Designing a minibinder against ribosomal protein uL22

The target was bacterial uL22, a protein of the large ribosomal subunit. Its binding site was a largely helical surface with adjoining loops, where charged and hydrophobic side chains lay close together.

Target sequence: MEAICRARYLKISQKKMIRFINVVRGRRLDLVLEYLDTLPHKGAKYLAKALRSAYANLVNNKGSKAKMSEVFVKDIAVNQAFSLKRVMPRARGSADIIRRRFCSLYVVVSDELNSVKG

Starting minibinder, 69 residues long: PSPAELYDRMEKLFDDFYEKMAEEDDPEIQKELEKDFIRENLEVIKEAPGDPEIKKRKLKAFKYILAEL

Predicted structure:
């Protein structure tokens, strides 16, 4: 069984979020959540919340009896939601552009191990 | 060291890691930066005051992530 969660409009760049999710993709959910809860960052908090929501869906909507220690982060996808460009005025004749990036997060949790190893 | 000081240390470690990772595109170097970050956090967790059982769980989680890298 597997379940999903989507989170949109996260105030973190896709590149920064990808660094977090590559560390946790494919790993055991209970340990991943303990890791993320320790980190003092909004991205880690948003990811932990999404994973908990996906686990709740797995248990409540799919009927899984698996404990978090038996559930794995099957996949995480991050897409650029949109970006905001800001112009920072400087001395006459120049301006800086500051890019604000947002992302969408999509997580999949599963109580099944991959039966074929890569 | 107070809990607030340890939290501040972890925030500084994370900000530094974040800036290094944002500028790095080589996946092998990124992996080494991730390992270093986790090792530094392990040291902060060892120094943290509080419930020893909570510390054991956090250490287990970080060691697990480090070993899987």
């Amino acid at each position: 069984m597997e379940a999903i969660c989507r989170a949109r409009y996260l105030k973190i760049s896709q590149k920064k979020m990808i660094r977090f999710i590559n560390v946790v993709r494919g790993r055991r959910l209970d340990l991943v959540l303990e890791y993320l809860d320790t980190l003092p960052h909004k991205g880690a908090k948003y990811l932990a919340k999404a994973l908990r929501s996906a686990y709740a869906n797995l248990v409540n909507n799919k009927g899984s009896k698996a404990k978090m220690s038996e559930v794995f982060v099957k996949d995480i996808a991050v897409n650029q939601a949109f970006s905001l460009k800001r112009v920072m005025p400087r001395a006459r004749g120049s301006a800086d552009i500051i890019r604000r990036r947002f992302c969408s997060l999509y997580v999949v949790v599963s109580d099944e191990l991959n039966s074929v190893k890569g | 060291p107070s809990p607030a000081e340890l939290y501040d240390r972890m925030e500084k470690l994370f900000d530094d890691f974040y800036e290094k990772m944002a500028e790095e595109d080589d996946p092998e170097i990124q992996k080494e930066l991730e390992k270093d970050f986790i090792r530094e956090n392990l040291e902060v967790i060892k120094e943290a005051p509080g419930d020893p059982e909570i510390k054991k769980r956090k250490l287990k989680a970080f060691k697990y992530i480090l070993a899987e890298l």

All structures and binding effects described here were predicted by computation, and none was measured in an experiment.

The binder's first helix lay against target K16, R19, F20, T38, P40 and H41, and its second reached target V23. The third ran along target R27, R28, L31, E34, Y35, T38 and L39. Each round altered the working design, meaning the best one found so far.

Round 1 combined A22I and E68P. Binder A22, in the first helix, only grazed target R19, while E68, in the third, rested against target R27 and made a backbone hydrogen bond with it. Predicted affinity fell sharply, and the variant could not be placed reliably on the target. Proline may have distorted the backbone near R27, although the two mutations were not tested apart.

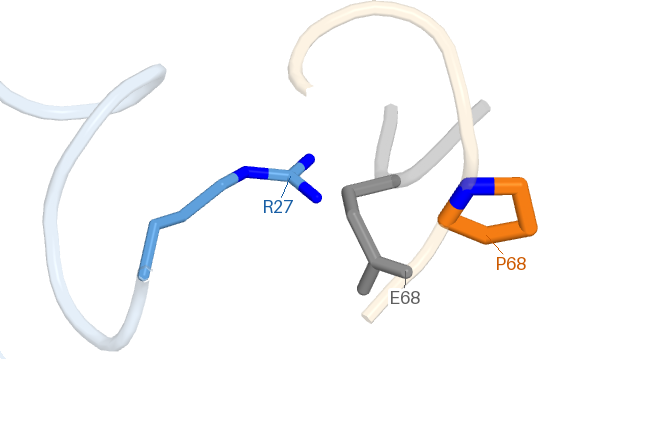
E68P beside target R27, with the old side chain in gray, the new one in orange and target residues in blue. Only one of the repeated predictions is pictured each time, with dashes for its possible hydrogen bonds; the description keeps to bonds found in a majority of the models.

Round 2 paired E11D with F62M. Binder E11 brushed target P40 from the first helix, and F62 sat against target Y35, T38 and L39 from the third. The pair was predicted to be strongly deleterious, leaving no dependable binding geometry. Loss of the aromatic ring was a plausible cause, but this round could not separate it from the shortening of E11.

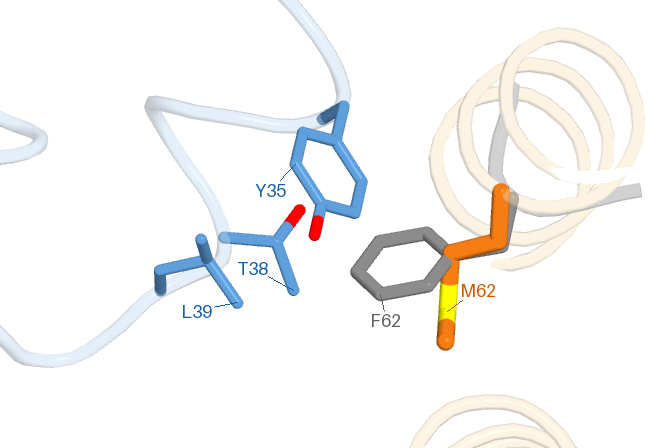
F62M laid onto the earlier design's pose, with target Y35, T38 and L39.

Round 3 introduced I38V and K58R. Binder I38, in the second helix, lightly touched target Y35. K58, in the third, formed a salt bridge with target E34 and both packed against and hydrogen-bonded to target T38. The modelled interaction got stronger, and I38V/K58R entered the working design. V38 still only grazed Y35, while R58 lay against T38 without either polar bond. These contacts did not explain the gain, and neither mutation could be credited alone.

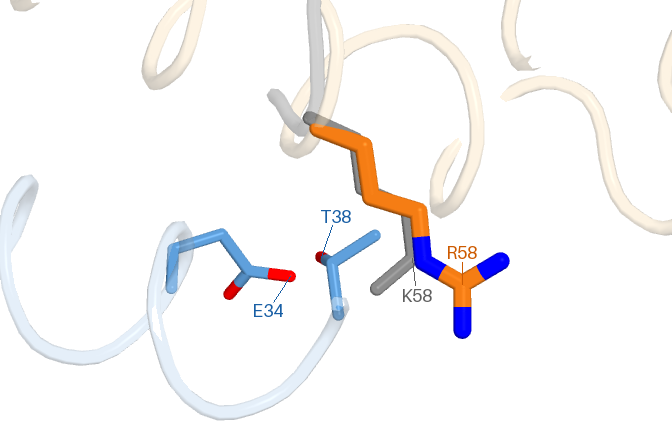
K58R with target E34 and T38.

Round 4 tried E34R in the binder's second helix, where the glutamate leaned on target V23. This charge reversal was predicted to destabilize the complex greatly, and no trustworthy pose emerged. Added positive charge may have suited this version of the binder poorly, given the many basic residues at the site.

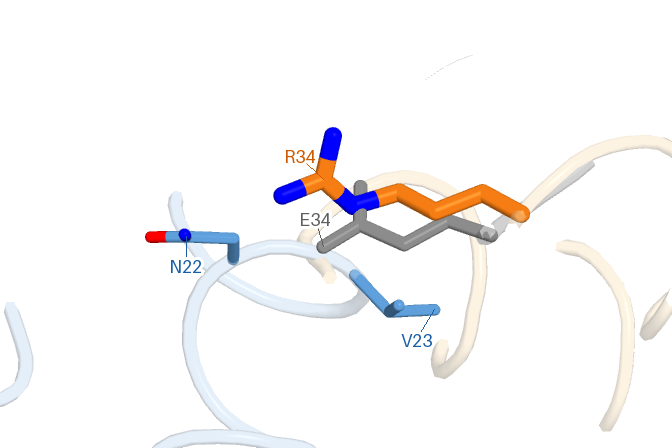
Binder E34R laid onto the earlier design's pose, with target N22 and V23.

Round 5 made R57T in the third helix, replacing an arginine that packed against target E34 and formed a salt bridge with it. The variant was predicted to bind far more weakly, and its placement was uncertain. Threonine is short, uncharged and less comfortable in a helix, so it probably could not stand in for a long basic side chain.

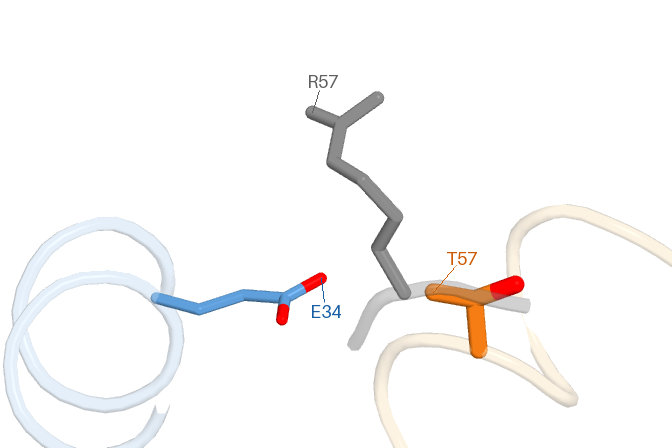
R57T with target E34.

Round 6 tested F37T/E68A. Binder F37, in the second helix, rested on target L39, and E68 contacted target R27. The modelled interaction became much weaker, with no convincing bound arrangement. Both mutations shrank a side chain that met the target, so lost packing at either position could have been responsible.

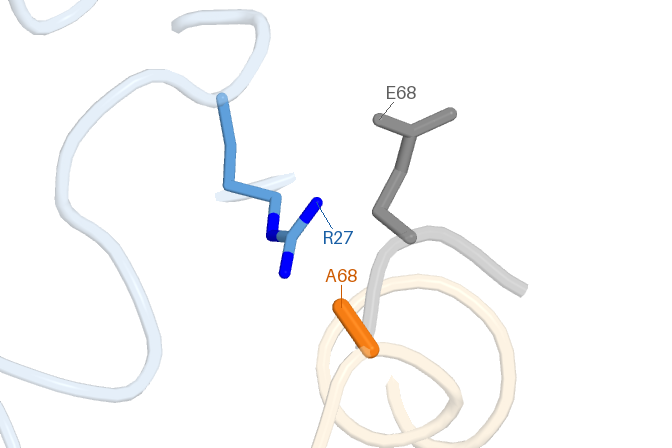
E68A with target R27.

Round 7 brought F17V to the first helix, where the phenylalanine made only glancing contact with target R19. Predicted affinity fell. Valine found no lasting contact with the target, and binder E34 lost its packing against target V23. The large ring may have helped position the neighbouring parts of the binder, a role its direct contacts would understate.

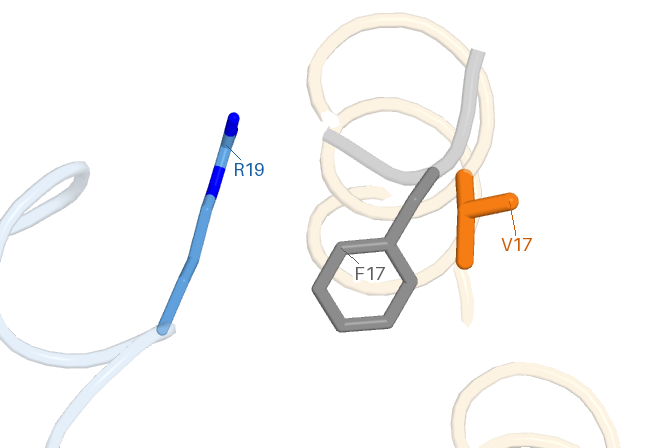
F17V with target R19.

Round 8 made Y7K near the start of the first helix, where tyrosine lay against target P40. The mutation was predicted to be strongly beneficial and joined I38V/K58R in the working design. Lysine packed against the same proline, so the contacts offered no clear explanation. Its hydrocarbon stem can serve as a packing surface, and its flexibility or charge may have suited this spot better than a ring.

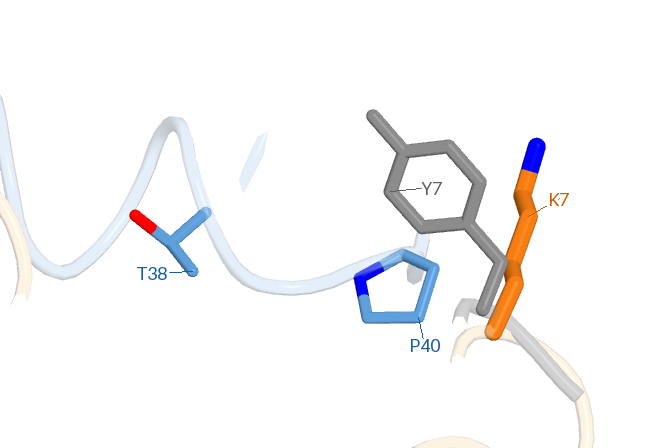
Y7K with target T38 and P40.

Round 9 applied E34R to the binder now carrying K7, with the glutamate still resting on target V23. The variant was predicted to bind much more weakly. Arginine reached target N22 as well as V23, and binder I65 and L69 picked up target R27 and V23 respectively, but binder F14 lost target R19. The added contacts apparently did not make up for that loss or for the reversed charge.

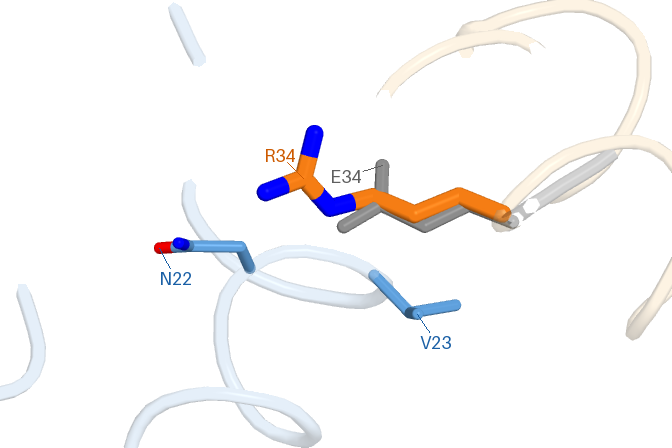
Binder E34R with target N22 and V23.

Round 10 introduced Y18D in the first helix, where tyrosine lay across target K15, K16 and R19. Predicted affinity rose, and the working design became Y7K/Y18D/I38V/K58R. Aspartate kept the packing against K16 and formed salt bridges with K16 and R19, while binder E11 gained contact with target H41. The likely reason was charge complementarity, since a carboxylate can pair with basic side chains that the tyrosine had merely touched.

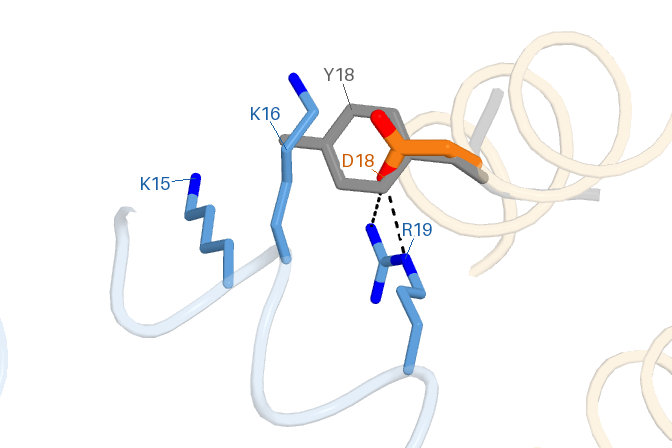
Y18D with target K15, K16 and R19.

Round 11 tried A22Y one helical turn further along, where alanine scarcely reached target R19. It was predicted to be neutral and was not kept. Tyrosine only skimmed target K15 and R19; elsewhere, binder V38 gained packing against target Y35 and binder E11 lost target H41. Position 22 seemed too peripheral for the ring to add much.

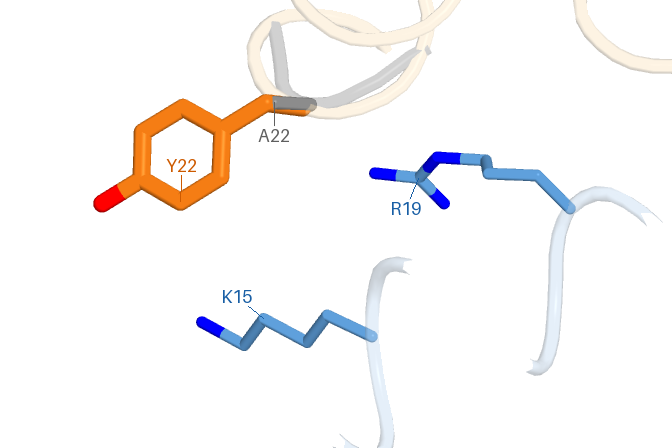
A22Y with target K15 and R19.

Round 12 made E34R in the binder now carrying D18, again replacing a glutamate that touched target V23. Predicted affinity stayed about the same, and the working design kept its glutamate. Arginine contacted target N22 and V23 as in round 9, but no other contacts shifted. Only Y18D distinguished the two backgrounds, so its salt bridges or extra negative charge may have made the arginine tolerable. A mutation's predicted effect can depend heavily on the rest of the sequence.

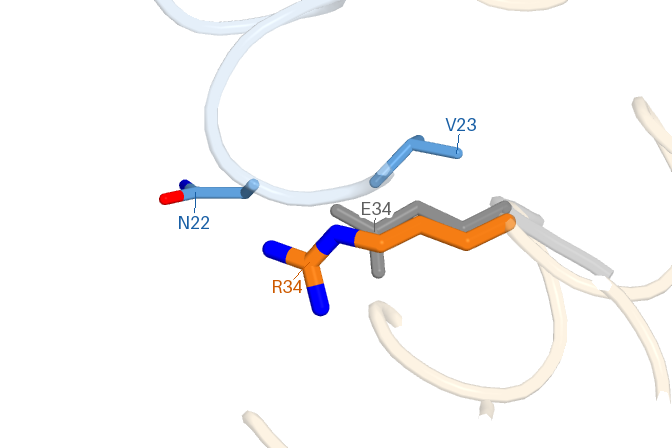
Binder E34R beside target N22 and V23.

Round 13 placed A61P in the third helix, where alanine nestled among target L31, E34 and Y35. This was predicted to destabilize the complex severely, and the binder had no reliable placement. Proline lacks the backbone amide hydrogen that a helix uses for hydrogen bonding, so it probably disrupted the helix just where it met the target.

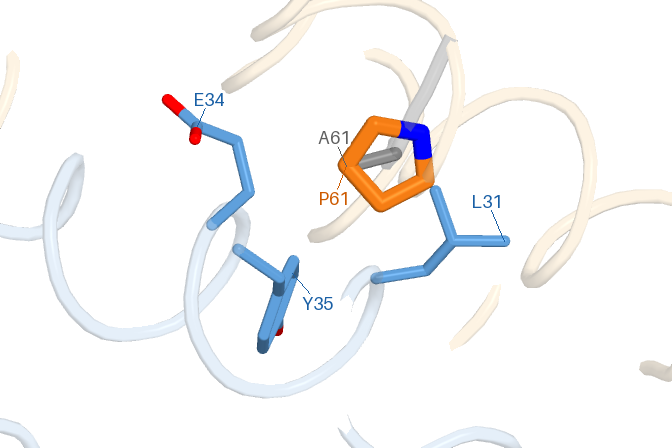
A61P laid onto the earlier design's pose, with target L31, E34 and Y35.

Round 14 tested F62L at the next position, whose ring spanned target Y35, T38 and L39. The modelled interaction got far weaker. Leucine retained only Y35, and packing was also lost between binder E11, D18 and R57 and target H41, K16 and E34 respectively. New contacts, including a hydrogen bond from binder N41 to target T38, did not compensate. Leucine, though hydrophobic, seemed unable to cover the same patch.

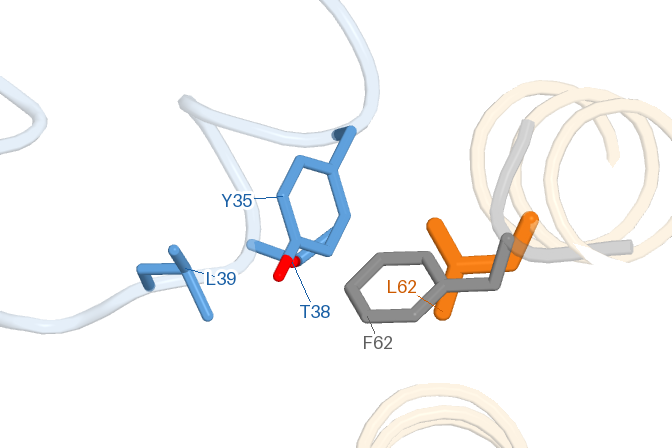
F62L with target Y35, T38 and L39.

Round 15 made F62M on its own, replacing the same ring against target Y35, T38 and L39. Predicted affinity dropped steeply, and no credible pose remained. Methionine was therefore damaging in this background even without E11D, its partner in round 2. Together with the leucine result, this suggested that the patch needed the breadth and rigidity of an aromatic ring.

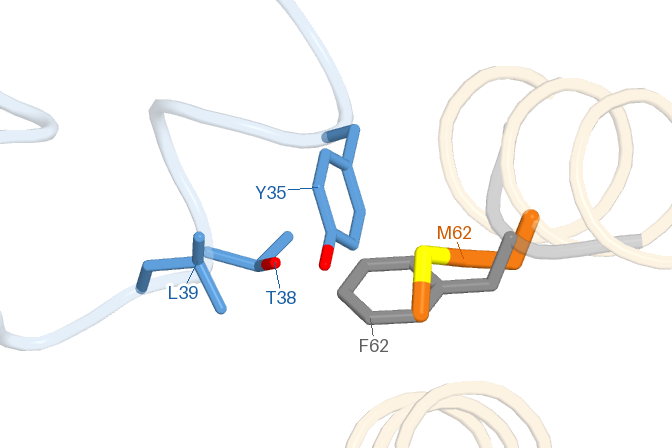
F62M with target Y35, T38 and L39.

Round 16 introduced A67S/E68Q near the binder's C terminus. A67 had no persistent target contact, while E68 packed against target R27 and made a backbone hydrogen bond with it. The modelled interaction was essentially unchanged, and the pair was not carried forward. S67 stayed clear of the target, and Q68 preserved both interactions with R27. Binder L69 gained packing against target V23, while D18 lost its packing against target K16. A negative charge at position 68 thus appeared dispensable when a similarly shaped side chain took over.

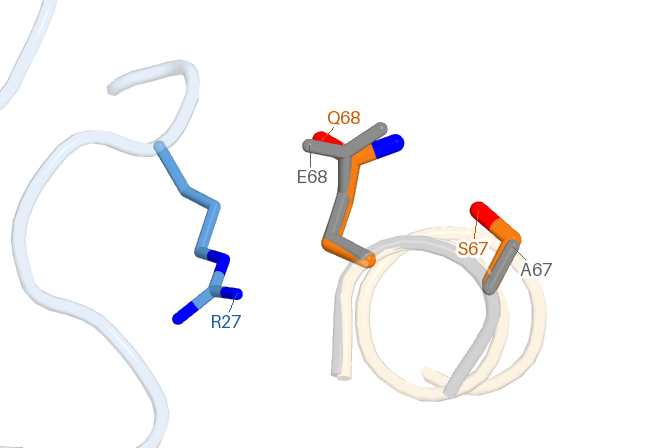
A67S/E68Q with target R27.

Round 17 tried I45R in the second helix, where isoleucine sat against target T38. The mutation was predicted to be highly deleterious. Arginine still touched T38, and binder N41 gained a hydrogen bond to it, but binder K7, E11 and D18 lost their packing against target P40, H41 and K16 respectively. Accommodating the long, charged side chain may have displaced the first helix.

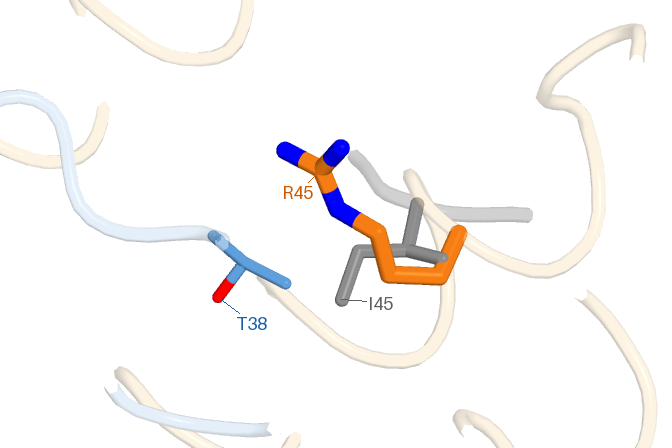
I45R with target T38.

Round 18 made R57K, exchanging the third-helix arginine that packed against target E34 and formed a salt bridge with it. The variant was predicted to bind about as tightly as the working design, which kept R57. Lysine maintained the packing without the salt bridge. Set beside R57T, this suggested that length, helix compatibility or general positive charge mattered more than that particular bond.

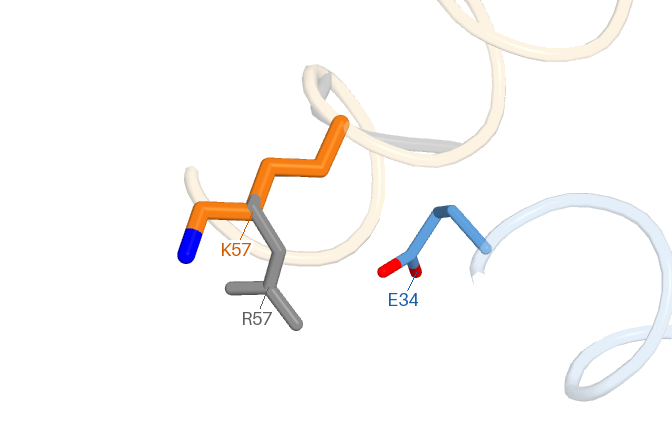
R57K with target E34.

Round 19 tested M21W in the first helix, where methionine lay against target R19. The modelled interaction weakened greatly. Tryptophan still met R19, while binder E11 moved from target H41 to P40 and binder I65 gained target V23. The bulky ring may have shifted how the binder sat, though these small changes did not fully explain so large a loss.

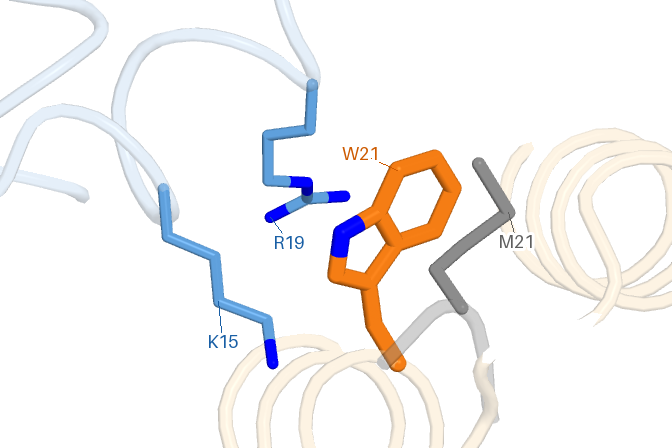
M21W with target K15 and R19.

The best design overall was Y7K/Y18D/I38V/K58R, reached in round 10. It was predicted to bind far more tightly than the starting design, and its interface was modelled with confidence.

Final sequence: PSPAELKDRMEKLFDDFDEKMAEEDDPEIQKELEKDFVRENLEVIKEAPGDPEIKKRRLKAFKYILAEL

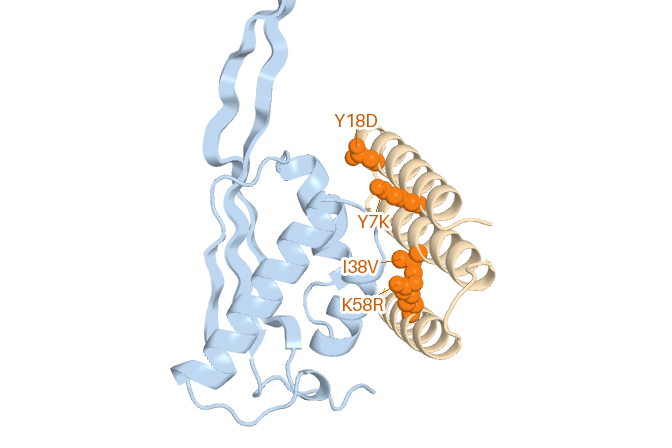
The whole final complex, with the target in pale blue, the binder in pale orange and the side chains that differ from the start as orange spheres.

Taken together, the predictions favored a binder with an unbroken third helix, holding a small A61 against target L31, E34 and Y35 and an aromatic F62 across target Y35, T38 and L39. Binder Y64 and I65 extended that surface, as F14 did on the first helix, though none of the three was varied. A long basic side chain suited position 57 opposite target E34, and either glutamate or glutamine suited position 68 beside target R27. On the first helix, the predictions preferred lysine at 7 against target P40 and aspartate at 18 against target K16 and R19, with F17 and M21 retained beside R19. They also favored keeping I45 against target T38, and supported V38 and R58 as a pair.

The changes to avoid, by the same predictions, were proline in the contacting part of the third helix, leucine or methionine at 62, threonine at 57, valine at 17, tryptophan at 21, arginine at 45, and shrinking positions 37 and 68 together. Glutamate remained the safer choice at binder position 34, where arginine was tolerated only once D18 was in place.